The starting design is an antibody Fv modelled against a CdiI immunity protein domain-containing protein from Nitrobacteraceae. It sits on a patch of helices and loops, making most of its contacts through CDR-H2.

Target sequence: MLVPKEFDHVVQCFYQGSSAEVSSMEEWVALALGYSNKQDQAIVKRFLQELLAQNLTDAELGRIWNDAGADYFFDNIRGVLTLIRDAID

Starting design: VH: QVQLVQSGAEVKKPGASVKVSCKGSGYTFTSYAIHWVRQAPGQRLEWIGEILPKLPGARYNQKFKGRVTLTVDISASTAYMELSSLRSEDTAVYYCARDDLSSSALIIWGQGTLVTVSS VL: DVVMTQSPLSLPVTPGEPASISCRSSQSLVHGRRRNALNWYLQKPGQSPQLLIYGVSNRFSGVPDRFSGSGSGTDFTLKISRVEAEDVGVYYCMQSFQNPYTFGQGTKVEIK

Binder residues are labelled VH or VL and numbered sequentially along each chain, not by an antibody scheme. All structures and binding effects here are computed rather than measured, so they may be mistaken.

In CDR-H2, VH Leu52 rests against target Trp28 and Tyr72, while VH Leu55 nestles among target Ser19, Val22, Ser24 and Trp28. VH Glu50 hydrogen-bonds to target Tyr72, and VH Ala58 shares a backbone hydrogen bond with target Phe73. VH Arg59 lies along target Gln16, Asp71 and Tyr72, forming a salt bridge with the aspartate.

In CDR-H3, VH Leu101 touches target Ala20 and hydrogen-bonds through its backbone to target Gln16. VL Arg35 and VL Asn99 add hydrogen bonds to target Gln16 and Asp71, respectively. Each trial is built on the best design so far, called the template, and compared with it.

What happens with VH R59N + VH L101D?

Prediction: The pair is computed to be unfavorable, and the starting design remains the template. Asparagine lacks the charge and reach that VH Arg59 brings to target Asp71, and aspartate puts a charge where VH Leu101 meets the nonpolar target Ala20. The variant cannot be placed reliably on the target, so its contacts are unknown. Either swap, or both, could be responsible.

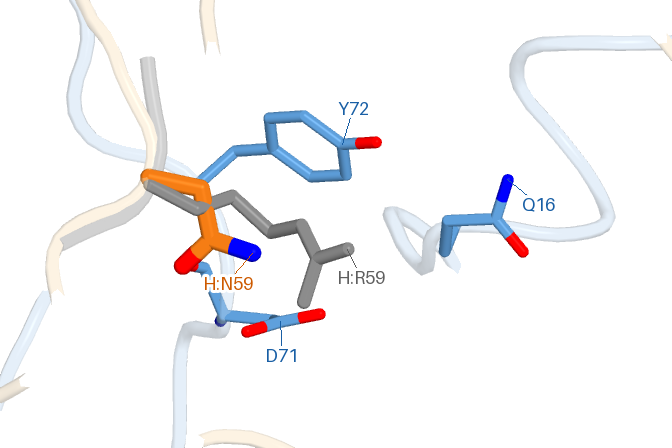
VH R59N is laid onto the template's pose, with the old side chain in gray, the new one in orange and target Gln16, Asp71 and Tyr72 in blue. The close-ups each come from a single predicted structure, whose polar contacts are dashed; some don't hold up in repeat predictions, and the text doesn't count them.

How does VL F97H fare in CDR-L3?

Prediction: This swap is computed to be favorable and enters the template. Neither phenylalanine nor the more polar histidine keeps in contact with the target. The new contacts appear in CDR-L1, where VL Arg33 leans on target Tyr15 and hydrogen-bonds to the backbone of target Gln12, and VL Arg34 hydrogen-bonds to target Gln16. The benefit may be indirect, through the way the neighboring loops settle.

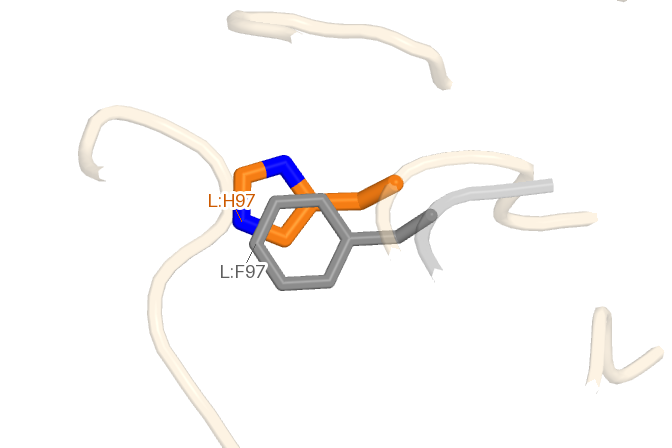
VL F97H is shown with no target residue close enough to draw.

What does VH P56K do in CDR-H2?

Prediction: Lysine is computed to be favorable, so it is carried forward. The proline only grazes target Met25, Trp28 and Phe74, and the lysine is similarly light on target Phe73 and Phe74. Nearby, VH Lys54 comes to rest against target Ser23, while VL Arg33 loses its bond to target Gln12. Proline restricts the backbone, so replacing it may let the loop fit more comfortably.

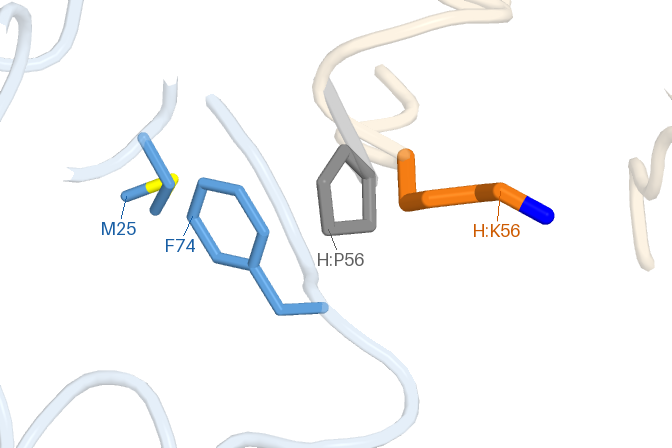
VH P56K is shown beside target Met25 and Phe74.

What about VH L101N in CDR-H3?

Prediction: The swap is computed to be about neutral, and the template keeps its leucine. The backbone hydrogen bond to target Gln16 gives way to glancing contact with target Gln16 and Ala20. Neither that bond nor a hydrophobic side chain seems essential here.

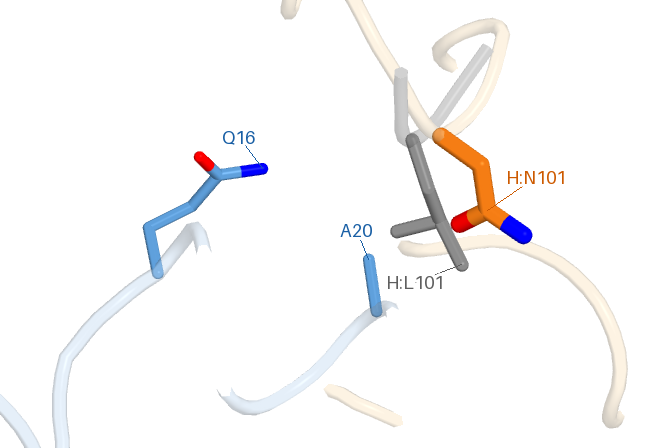
VH L101N is shown with target Gln16 and Ala20.

How does the design respond to VH L55I?

Prediction: The change is computed to be strongly unfavorable and is set aside. In the template, VH Leu55 fits against target Ser19, Ser24 and Trp28, whereas the isoleucine variant has no dependable placement. The two side chains match in size and are both hydrophobic, but isoleucine branches next to the backbone. That shape may crowd the loop or fit poorly against the tryptophan.

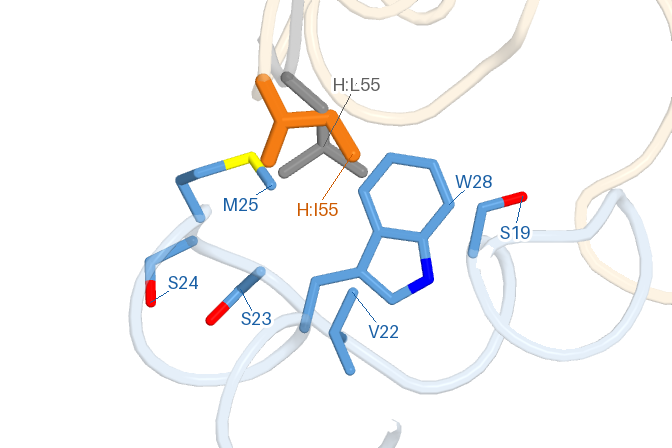
VH L55I is shown among target residues including Ser19, Ser24 and Trp28.

What follows from VH R59Y?

Prediction: Tyrosine is computed to be strongly unfavorable, so arginine stays. VH Arg59 runs along target Gln16, Asp71 and Tyr72 and pairs its positive charge with the aspartate. A rigid, neutral ring can supply neither the flexibility nor the salt bridge. This is a plausible cause, although the variant's pose is too uncertain to confirm it.

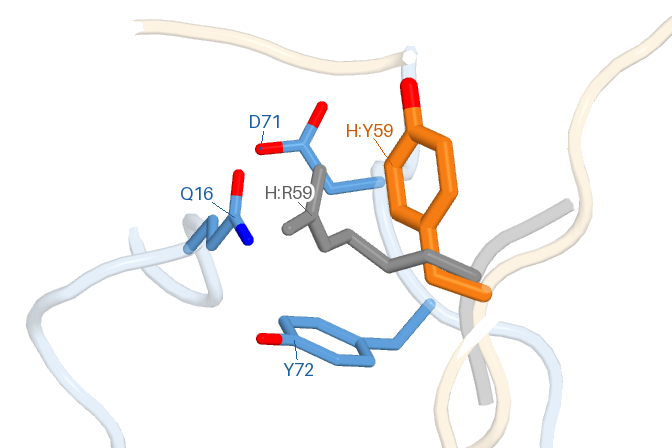
VH R59Y is shown with target Gln16, Asp71 and Tyr72.

One position over, what is the effect of VH A58T?

Prediction: The template takes on this swap, which is computed to be favorable. Threonine preserves alanine's backbone-to-backbone hydrogen bond with target Phe73, and its hydroxyl adds a bond to the backbone of the same residue. The gain could come from that bond or from the branched side chain, which tends to favor an extended backbone suited to such pairing.

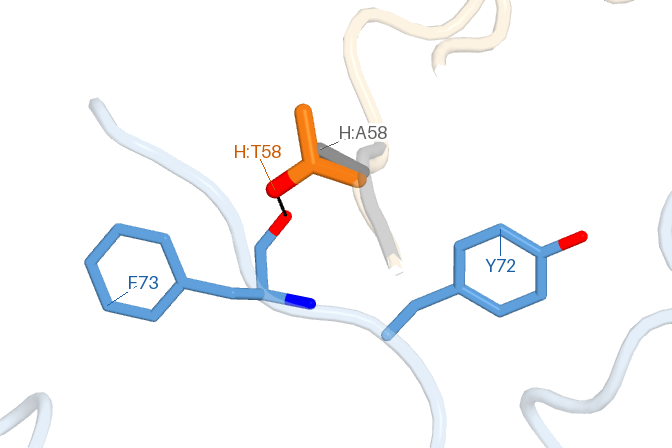
VH A58T is shown beside target Tyr72 and Phe73.

How does VH G57M play out in the same loop?

Prediction: It is computed to be strongly unfavorable, and glycine is retained. VH Gly57 skims target Tyr72, Phe73 and Phe74, but with methionine no trustworthy pose emerges. There may be no room for a long side chain beside these aromatic residues, or the loop may need a bend that glycine makes easily.

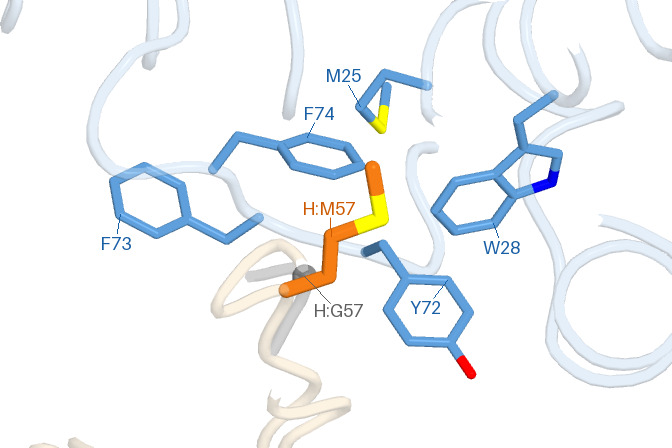
VH G57M is laid onto the template's pose near target Met25, Trp28, Tyr72, Phe73 and Phe74.

What comes of VH S104K in CDR-H3?

Prediction: Lysine here is computed to be unfavorable and is not kept. It presses against target Gln16, which serine only brushes. VH Arg59, VL Tyr101 and the backbone of VL Ser96 also gain hydrogen bonds to that glutamine. However, VL Arg34 loses its own bond to it, and VL Arg33 leaves target Tyr15. The long, positive side chain may unsettle the arginine-rich CDR-L1, costing more than the new contacts return.

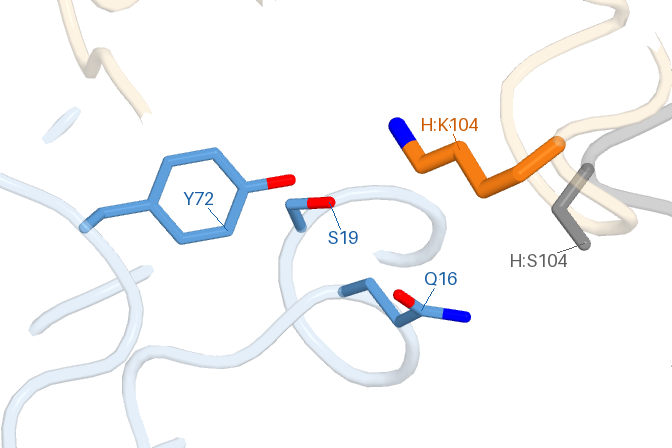
VH S104K is shown with target Gln16, Ser19 and Tyr72.

Where does VL R33F leave the design?

Prediction: The effect is computed to be roughly neutral, so the template is unchanged. Arginine and phenylalanine both lie against target Tyr15. Each has a flat group that suits an aromatic ring, which may explain why the charge seems dispensable.

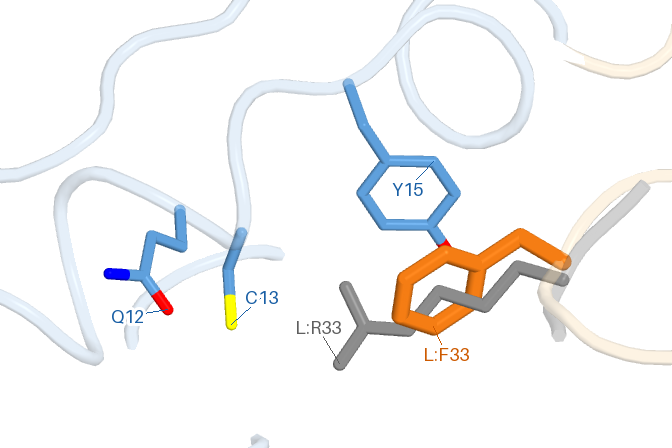
VL R33F is shown with target Gln12, Cys13 and Tyr15.

What does the charge reversal VL R35E do?

Prediction: It is computed to make little difference and is not adopted. Although VL Arg35 bonds to target Gln16 in the starting design, it has no lasting contact in the current template, and neither does glutamate. That detachment probably lets the position accept either charge.

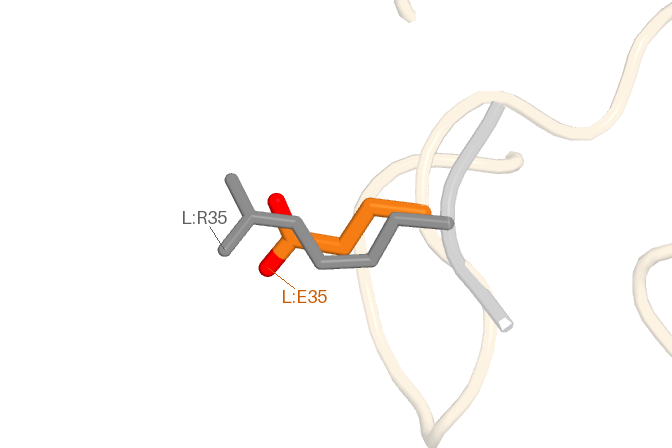
VL R35E is shown without target residues, as none lies near enough.

How does VH L55T compare with the template?

Prediction: Threonine is computed to be strongly unfavorable, and leucine remains. In this template, VH Leu55 contacts target Ser24, Met25 and Trp28. Threonine keeps the latter two but loses the serine, and VH Lys54 loses a hydrogen bond to the backbone of target Ser23. New bonds from VH Arg59 and VL Tyr101 to target Gln16 do not compensate. Threonine branches next to the backbone as isoleucine does, suggesting that this spot needs leucine's particular shape.

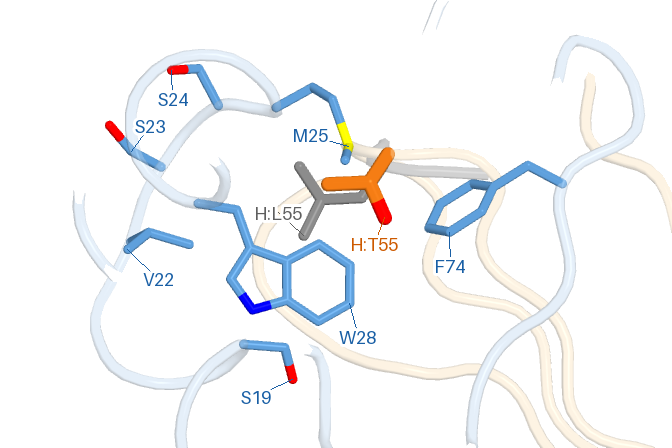
VH L55T is shown among target residues including Ser23, Ser24, Met25 and Trp28.

What is the result of VH G57L + VH T58A?

Prediction: Together they are computed to be strongly unfavorable, and neither is kept. The template's glycine lightly touches target Tyr72, Phe73 and Phe74, and its threonine bonds to the Phe73 backbone. The variant cannot be positioned well enough to compare contacts. Returning to alanine undoes a favorable swap, and leucine may pose the same problem as methionine at VH 57, but this trial cannot separate the effects.

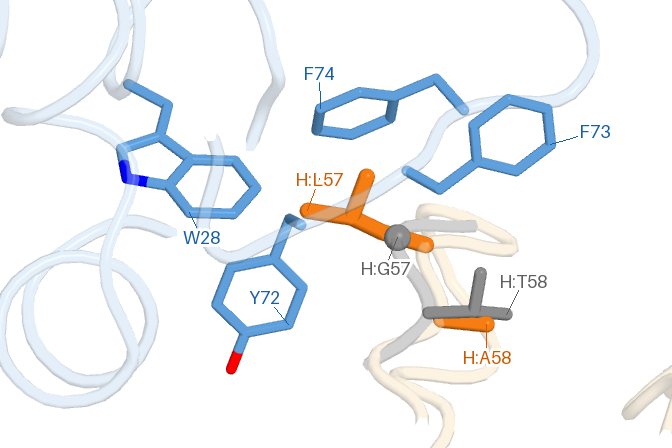
VH G57L + VH T58A is laid onto the template's pose beside target Trp28, Tyr72, Phe73 and Phe74.

How does VH L55I behave now that the template carries VH Thr58?

Prediction: Once again it is computed to be strongly unfavorable, leaving the template as it is. Leucine sits against target Ser24, Met25 and Trp28, while isoleucine yields no reliable arrangement of the complex. The preference for leucine holds with either alanine or threonine at VH 58.

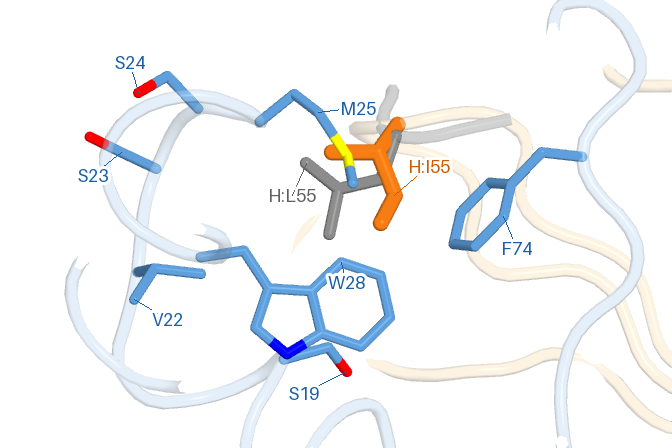
VH L55I is shown with target residues including Ser24, Met25, Trp28 and Phe74.

What happens when both chains change, with VH T58I + VL Y101D?

Prediction: The combination is computed to be favorable, and both swaps join the template. VH Ile58 gives up threonine's hydroxyl bond but keeps the backbone pairing with target Phe73. In CDR-L3, VL Asp101 only grazes target Gln16, as the tyrosine does. Elsewhere, VH Ser104 gains a hydrogen bond to target Gln16, and VL Arg34 forms a salt bridge with target Asp71.

The branching that threonine and isoleucine share may matter more at VH 58 than the hydroxyl does. Since the swaps arrive together, though, neither can take the credit alone.

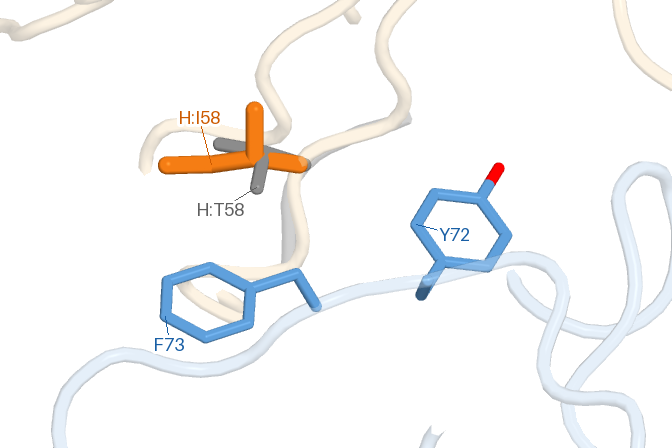
VH T58I is shown beside target Tyr72 and Phe73.

What is the effect of VL R34K?

Prediction: Lysine is computed to be about neutral, and arginine stays. VL Arg34 lies against target Tyr15 and Gln16 and forms the salt bridge with target Asp71, whereas lysine merely brushes the glutamine. The contacts do not explain why this loss costs so little.

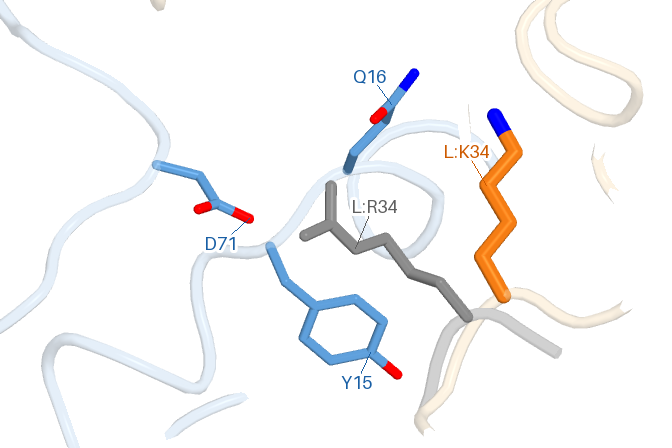
VL R34K is shown with target Tyr15, Gln16 and Asp71.

The best design overall differs from the start by VH P56K + VH A58I + VL F97H + VL Y101D. It is computed to be far more favorable than the starting design, and its interface is predicted with confidence.

Final design: VH: QVQLVQSGAEVKKPGASVKVSCKGSGYTFTSYAIHWVRQAPGQRLEWIGEILPKLKGIRYNQKFKGRVTLTVDISASTAYMELSSLRSEDTAVYYCARDDLSSSALIIWGQGTLVTVSS VL: DVVMTQSPLSLPVTPGEPASISCRSSQSLVHGRRRNALNWYLQKPGQSPQLLIYGVSNRFSGVPDRFSGSGSGTDFTLKISRVEAEDVGVYYCMQSHQNPDTFGQGTKVEIK

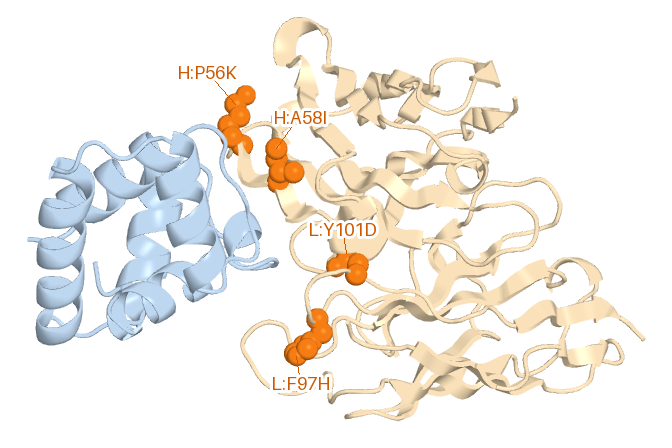
The whole final complex is shown with the target in pale blue, the binder in pale orange and the side chains that differ from the start as orange spheres.

For this target, the predictions favor an interface carried by CDR-H2. They prefer leucine at VH 55 against target Trp28, glycine at VH 57 beside the target's aromatic loop, and a long, positive arginine at VH 59 along target Gln16, Asp71 and Tyr72. VH 58 pairs its backbone with target Phe73 and does well with threonine, or with isoleucine alongside VL Asp101. VH Glu50 and VH Leu52 supply polar and hydrophobic contacts to target Tyr72, although no trial varies them.

Around that core, the predictions favor lysine over proline at VH 56 and histidine over phenylalanine at VL 97, perhaps for their effects on loop shape. There is more latitude elsewhere: VL 33 can meet target Tyr15 with arginine or phenylalanine, VL 34 accepts lysine, VL 35 glutamate and VH 101 asparagine. The changes to avoid, by these predictions, are side chains branched next to the backbone at VH 55, bulk at VH 57, tyrosine at VH 59, and lysine in place of the small, polar VH Ser104 beside target Gln16.